# Nanobody substitutions against a cytidine deaminase

The target is cytidine deaminase from Burkholderiales.

Target sequence: MTHHALIEAAKAAREKAYAPYSNFKVGAALVTNDGKVFHGCNVENASYGLCNCAERTALFSALAAGYRPGEFAAIAVVGETHGPIAPCGACRQVMIELGKPTLEVVLTNMQGDVRVTSAGDLLPDAFYLA

Starting nanobody, numbered sequentially along the chain: QVQLQESGGGLVQAGGSLRLSCAASGNTSGLYNMGWYRQAPGKEREFVAAITRRGYTNYADSVKGRFTISRDNAKNTVYLQMNSLKPEDTAVYYCASLALEYWGQGTQVTVSS

Here is the predicted structure of the unmutated complex.
Amino acid sequence: MTHHALIEAAKAAREKAYAPYSNFKVGAALVTNDGKVFHGCNVENASYGLCNCAERTALFSALAAGYRPGEFAAIAVVGETHGPIAPCGACRQVMIELGKPTLEVVLTNMQGDVRVTSAGDLLPDAFYLA
Amino acid sequence: QVQLQESGGGLVQAGGSLRLSCAASGNTSGLYNMGWYRQAPGKEREFVAAITRRGYTNYADSVKGRFTISRDNAKNTVYLQMNSLKPEDTAVYYCASLALEYWGQGTQVTVSS
């Protein structure tokens, strides 16, 4: 699967976002090491601490389908931002725990700007429990 | 656009070592994370190891402690050092980008008992 195809999947997922409070829609598409794709979109709540990001939705769905940490090749994340979207700190922690530092992260926007990085580069010196 | 070429496969006795190389050519500016996969006869392709541009690594449980992935960014080359080889490591080994966009043609590794 190309970066372009993964980004298009993330854009399609973004259209399903539930974001009535911010009107800021985010989509994510996660590809596994064996080529299966999982999708996510952000889901807001009136209690803002209960909001769930697109990245977390995609990763949680993959584990619920039976995939285990470290079995993911890449995730694309898209939002309507000036430059490529920046994942929040909570999503960076989830991506590094479930995707490991090697998870490739493709960050983009609705204008075609793309930044390719990794979960490890997004969260250096991440917190772990042994 | 990007071509990946594996080398270094061959026949080796159990307990032996091999070093695989993966040379990338073409427009390599988009190659951030690279990995090794393998496929034994009659089995699905499975993940072996991955490395990021900055050197973070991840390994399948079956190879941890025996295999080491490394890279030389100046040469656009990724290596897999395979030590303490077992007959169950026999497979075709593929180099790939982690988005699974580009794949090499594969190199055969055969471990005899």

All structures and effects on binding described here are computed, not measured.

## I51T, T52M, L98P and L100Y

This mutant combines I51T and T52M in the binder's CDR2 loop with L98P and L100Y in CDR3. The starting design, which serves as the baseline, cannot be placed reliably on the target, so its contacts are unknown. The mutant scores below it and has no dependable placement either, leaving the cause open.

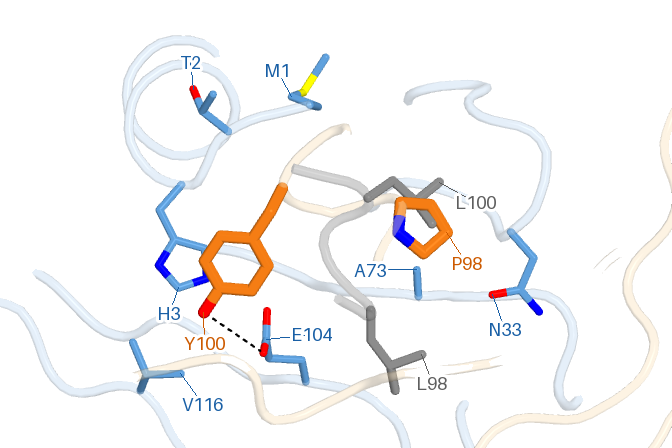
L100Y and L98P, with old side chains in gray, new ones in orange and target residues, including Met1, Asn33 and Glu104, in blue. Dashes in these pictures mark polar contacts in a single prediction; only those that persist from model to model count as bonds in the text.

## Y32F, L98G, L100D and E101M

Y32F removes a hydroxyl in CDR1, while L98G, L100D and E101M replace both CDR3 leucines and shift a negative charge. Together they are predicted to weaken binding. The binding mode remains uncertain, and no single substitution can be blamed.

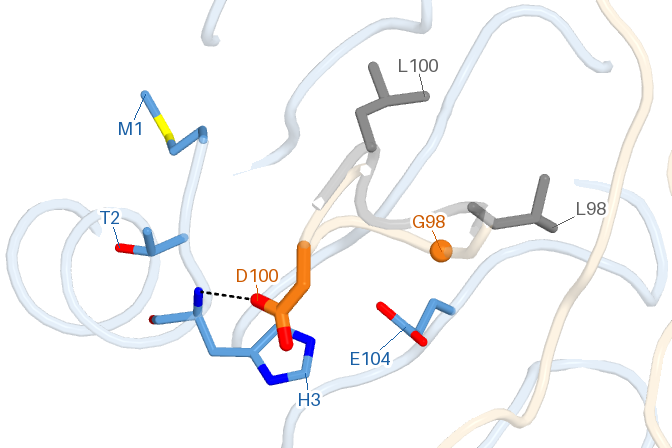
L100D and L98G near target Met1, His3 and Glu104, with the old binder overlaid on the new pose.

## N58L and L100Y

N58L trades a polar CDR2 amide for a hydrophobic side chain, and L100Y adds an aromatic ring to CDR3. The pair is computed to be unfavorable against the starting design, with no trustworthy contacts to explain why.

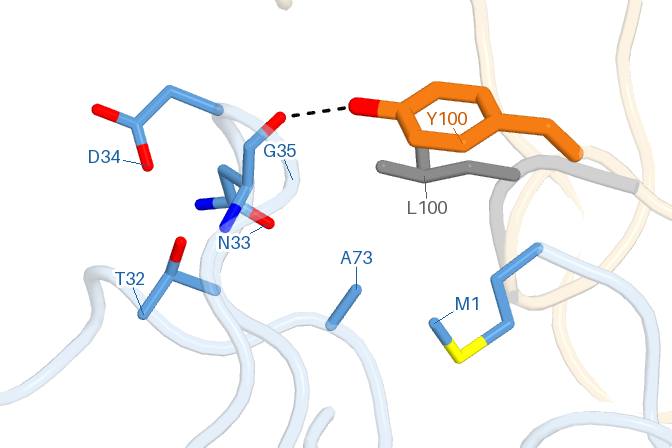
L100Y beside target Asn33, Asp34 and Gly35.

## N58D

N58D keeps the shape of binder Asn58 but makes it negatively charged. This is predicted to be harmful, so the starting design remains the baseline. The charge or the lost hydrogen-bond donor could matter, but neither pose is reliable enough to tell.

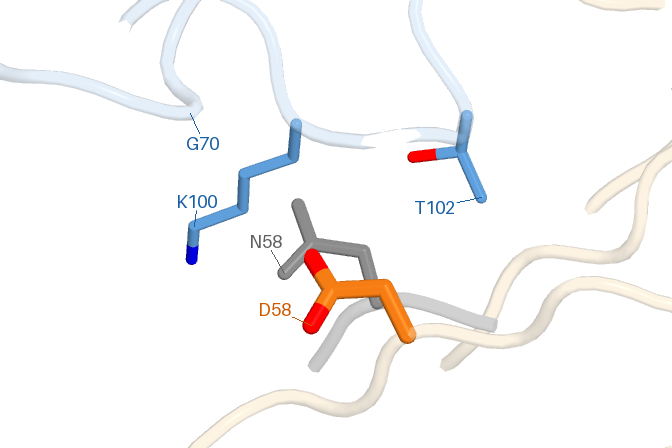
N58D near target Gly70, Lys100 and Thr102.

## L100Y

Binder Leu100 becomes tyrosine, this time alone. The mutant scores above the starting design and becomes the baseline.

A credible pose emerges, with Tyr100 resting on target Asn33, Asp34 and Gly35 and hydrogen-bonding to their backbone. A ring with a polar tip probably anchors this stretch better than leucine does. The comparison also identifies N58L as the harmful half of the earlier pair.

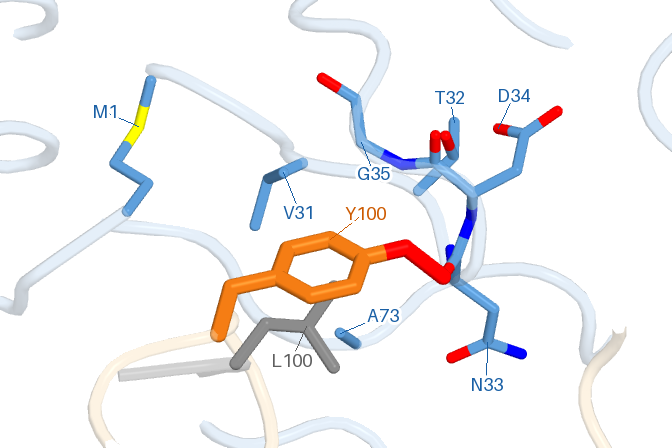
L100Y among target Val31, Asn33, Asp34 and Gly35.

## Y56F

Binder Tyr56, in CDR2, lies against target Pro101 and Gly120, and Y56F removes only its hydroxyl. The mutant is expected to be a weaker binder, and its placement becomes uncertain. The contacts do not explain this, since the hydroxyl has no modelled hydrogen bond to the target in the baseline.

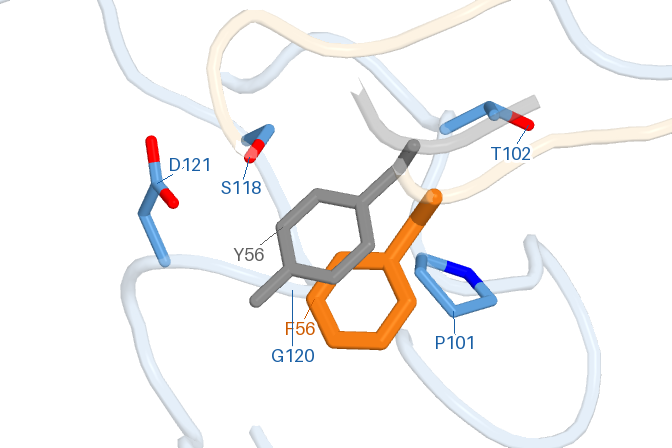
Y56F beside target Pro101 and Gly120.

## Y32V, T52V, A99E and Y100N

These substitutions span all three binder loops. Tyr32 covers target Glu104 and Val116 through Ser118 and hydrogen-bonds to Asp121. Binder Thr52 touches target Thr102, Ala99 pairs its backbone with that of target Met1, and Tyr100 holds target Asn33 through Gly35.

The mutant scores far below the baseline and loses its defined pose. Removing two well-packed rings at once is a plausible cause.

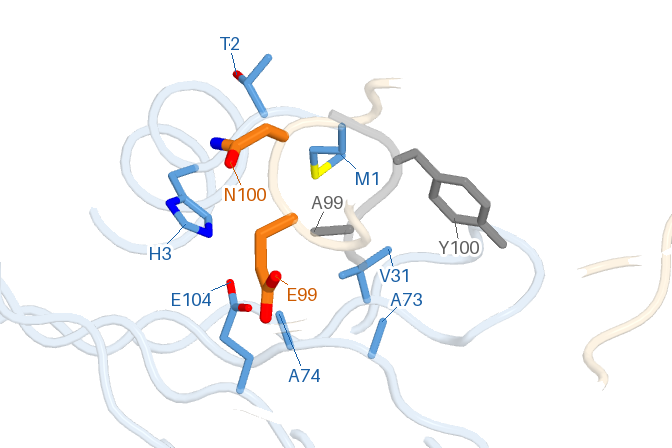
A99E and Y100N near target Met1, Val31 and Ala73, with the mutant overlaid on the baseline's pose.

## E101F

Binder Glu101, in CDR3, rests against target Thr2. Replacing it with phenylalanine is predicted to be very harmful. No reliable pose remains, but a bulky hydrophobic ring may be a poor match for the polar surroundings of the target's N-terminus.

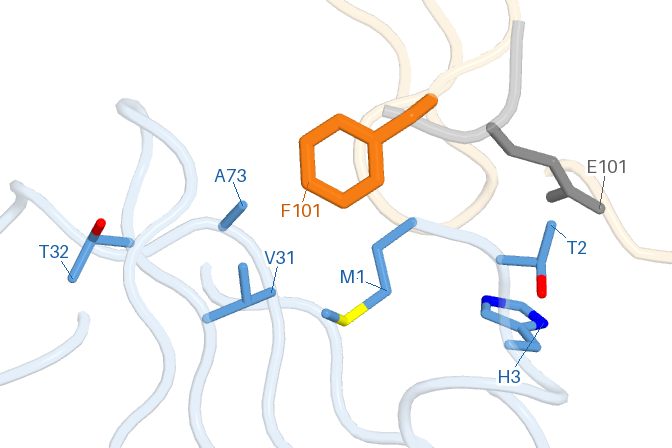
E101F beside target Met1, Thr2 and His3.

## Y32W and L98S

Y32W enlarges the binder ring that lies along target Val116 through Ser118 and bonds to Asp121. L98S shortens a side chain that only grazes target Ala73. The combination is computed to be unfavorable, and the binding mode becomes unclear. Tryptophan may not reproduce tyrosine's fit, though its effect cannot be separated from serine's.

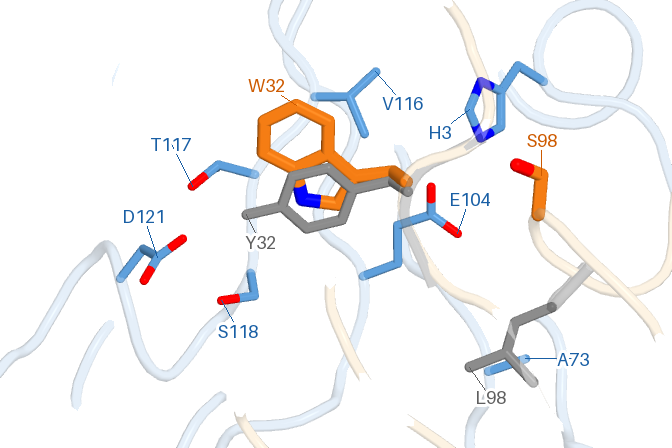
Y32W and L98S near target Ala73, Val116 and Asp121.

## Y32H, N33W, N58Q and Y100R

Besides replacing the interface rings of binder Tyr32 and Tyr100, this mutant enlarges two asparagines. Binder Asn33 hydrogen-bonds to the backbone of target Thr102 and, through its own backbone, to Glu104. Binder Asn58 bonds to the backbone of target Gly70 and touches Thr102.

The set is predicted to weaken binding greatly. The mutant cannot be placed with confidence, perhaps because so many polar contacts are disturbed together.

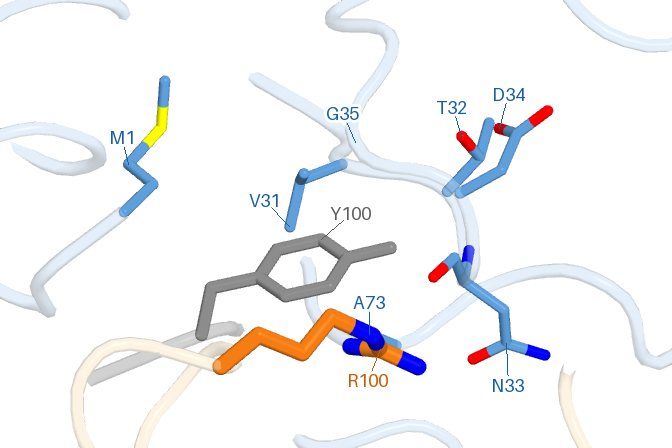
Y100R near target Asn33, Asp34 and Gly35, with the mutant overlaid on the baseline's pose.

## N33R, Y56F, L98R and Y100F

Arginines replace binder Asn33, which contacts target Thr102 and Glu104, and binder Leu98, which skims target Ala73. Hydroxyls come off Tyr56, over target Pro101 and Gly120, and Tyr100, at target Asn33 through Gly35. This mutant is expected to be a much stronger binder, and all four substitutions carry forward.

Arg33 keeps the earlier bonds and reaches farther, hydrogen-bonding to target Asn33 and touching Ala73. Arg98 settles against target His3, while Phe56 keeps its neighbors. Phe100 now lies on target Val31, Asn33 and Ala73 and bonds backbone to backbone with Met1.

Hydrophobic packing and positive charge near target Glu104 may both contribute, but no substitution is isolated here. Y56F, unfavorable alone, is either outweighed or better tolerated in this setting.

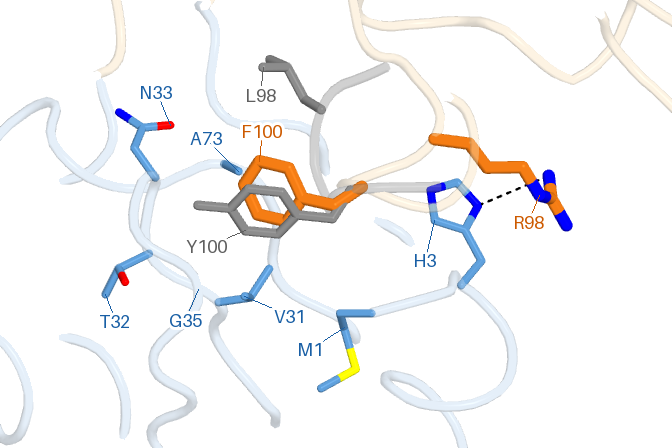
Y100F and L98R with target His3, Val31, Asn33 and Ala73.

## Y32N

Binder Tyr32 still covers target Val116 through Ser118 and hydrogen-bonds to Asp121. Changing it to asparagine is predicted to be helpful, and Y32N joins the baseline.

Asn32 makes only glancing contact with target Glu104, Thr117, Ser118 and Asp121, so the contacts do not explain the gain. A smaller residue might let the neighboring loops settle more easily.

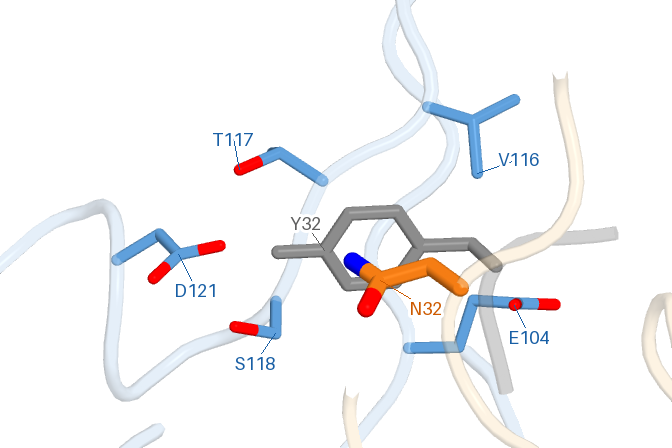
Y32N beside target Glu104, Thr117, Ser118 and Asp121.

## R54Y

Binder Arg54, in CDR2, forms a salt bridge with target Asp121. With tyrosine there, the mutant scores below the baseline. The ring merely leans on Asp121, probably leaving that carboxylate short of a polar partner.

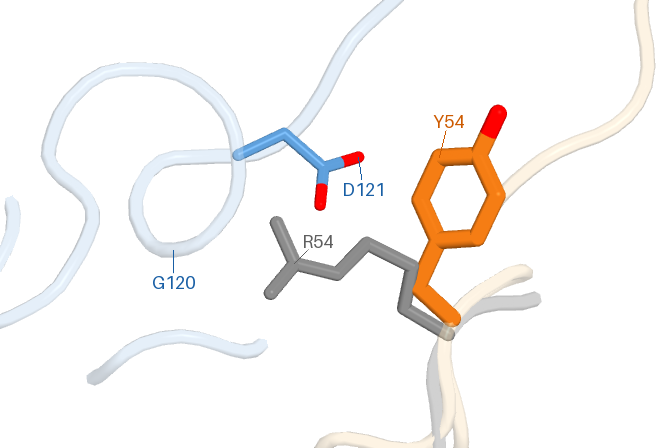
R54Y next to target Gly120 and Asp121.

## N58S

N58S shortens the binder side chain that bonds to the backbone of target Gly70 and touches Thr102. The substitution is predicted to be harmless, scoring about level with the baseline, which keeps Asn58. Ser58 stays against target Thr102 and hydrogen-bonds to it, so one polar contact appears to compensate for another.

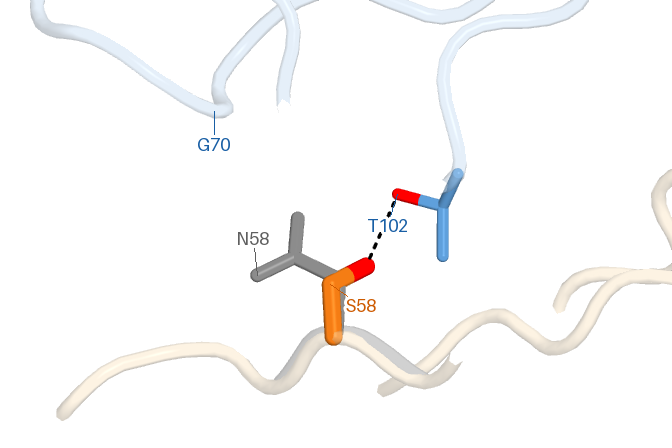
N58S with target Gly70 and Thr102.

## R98H

In the current baseline, binder Arg98 both lies against target His3 and hydrogen-bonds to it. Histidine in its place is computed to be unfavorable.

His98 touches target His3 and Val116 but bonds to His3 through its own backbone. Binder Asn32 and Glu101 gain hydrogen bonds to target Asp121 and the His3 backbone respectively, while Phe100 trades its backbone bond with target Met1 for packing. The lost bonds may be worth more than those gained.

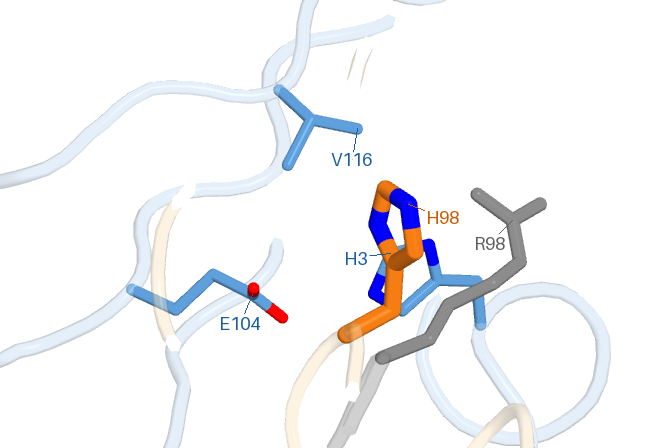
R98H near target His3, Glu104 and Val116.

## N32Y, R54N, F56Y and F100L

Three binder positions revert to their starting residues: the lightly engaged Asn32, Phe56 on target Pro101 and Gly120, and Phe100 on target Val31, Asn33 and Ala73. R54N replaces the salt-bridge partner of target Asp121. The result is expected to be a weaker binder.

Tyr32 and Asn54 both hydrogen-bond to target Asp121, and Tyr56 and Glu101 bond to the target backbone at Gly120 and His3. Leu100, however, loses target Val31 and the Met1 bond. That loss and the reversal of Y32N plausibly outweigh the added bonds.

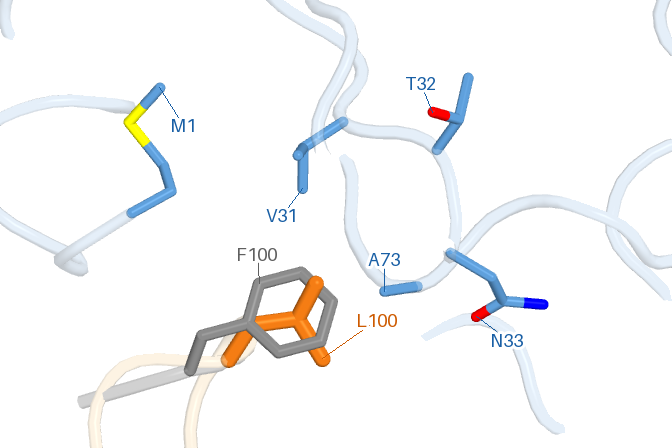
F100L among target Met1, Val31, Asn33 and Ala73.

## N32Q and R54S

N32Q lengthens the binder amide that brushes target Glu104, Thr117, Ser118 and Asp121. R54S puts a small hydroxyl in place of the arginine paired with Asp121. The two are predicted to strengthen binding, and both are kept.

Gln32 fits against target Glu104, Val116 and Thr117, Ser54 hydrogen-bonds to target Asp121, and binder Thr52 gains contact with target Ser118. Closer packing with a polar partner retained for Asp121 is a likely reason, though neither substitution is tested alone.

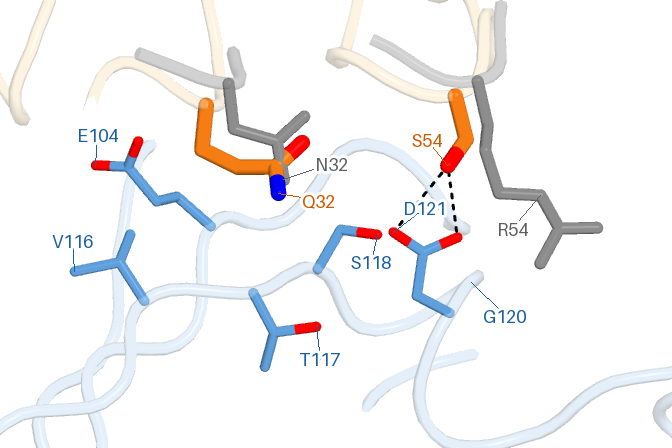
N32Q and R54S with target Glu104, Val116, Thr117 and Asp121.

## A99F and F100S

This pair moves a CDR3 ring one position earlier. Binder Ala99 bonds through its backbone to target Glu104, and Phe100 covers target Val31, Asn33 and Ala73. The mutant scores below the baseline.

Phe99 takes over that patch and also reaches target Met1 and Gly35. Binder Ser100, Tyr37 and Glu101 bond to the target backbone at Met1, Asn33 and His3 respectively. However, position 99 loses its Glu104 bond and Glu101 its backbone pairing with Met1, suggesting that filling the patch from here disturbs the loop's alignment.

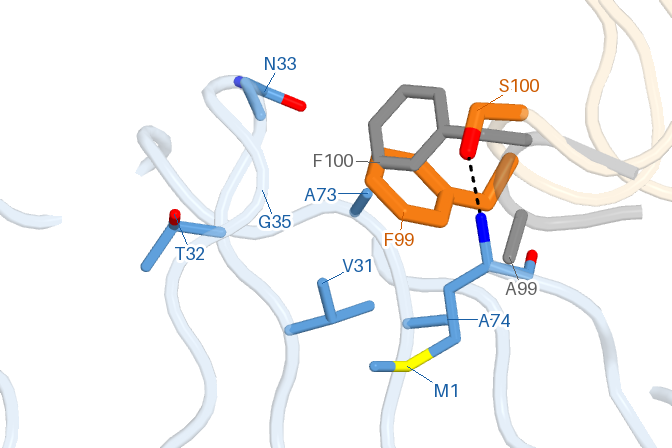
A99F and F100S near target Met1, Val31, Asn33 and Ala73.

## The design with Y32Q, N33R, R54S, Y56F, L98R and L100F

The best design carries these six substitutions relative to the start. It is expected to be a far stronger binder, and its interface is modelled with confidence.

Final sequence: QVQLQESGGGLVQAGGSLRLSCAASGNTSGLQRMGWYRQAPGKEREFVAAITRSGFTNYADSVKGRFTISRDNAKNTVYLQMNSLKPEDTAVYYCASRAFEYWGQGTQVTVSS

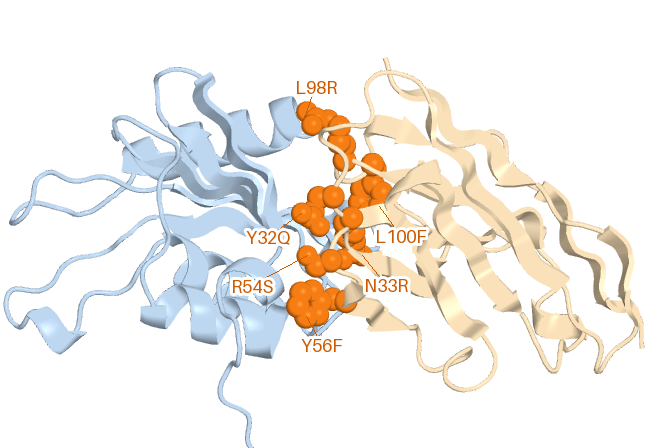
The whole final complex, with the target in pale blue, the binder in pale orange and side chains that differ from the start as orange spheres.

## What the predictions favor

In CDR3, the predictions favor an aromatic ring at position 100, with phenylalanine covering target Val31, Asn33 and Ala73 in the best design. Around it, Arg98 engages target His3, Ala99 offers its backbone to target Glu104, and Phe100 and Glu101 pair with the backbone of target Met1.

In CDR1, they favor an amide at position 32, beside target Glu104 and Thr117. The best design also has a long hydrogen-bond donor, Arg33, reaching target Asn33 and the backbone of Phe72 and Thr102. Binder Phe47, in the framework, adds packing against target Asn33.

In CDR2, the favored arrangement has Thr52 against target Thr102 and Ser118, serine or arginine at 54 for target Asp121, and a ring at 56 over target Pro101 and Gly120. Position 58 suits a small, neutral hydrogen-bonding residue, either asparagine or serine.

The predictions argue against tyrosine at 54, leucine or aspartate at 58, histidine at 98, moving the ring from 100 to 99, and especially phenylalanine at 101. Extra hydrogen bonds alone do not ensure a predicted gain, and each preference holds most firmly in the background where it was tested.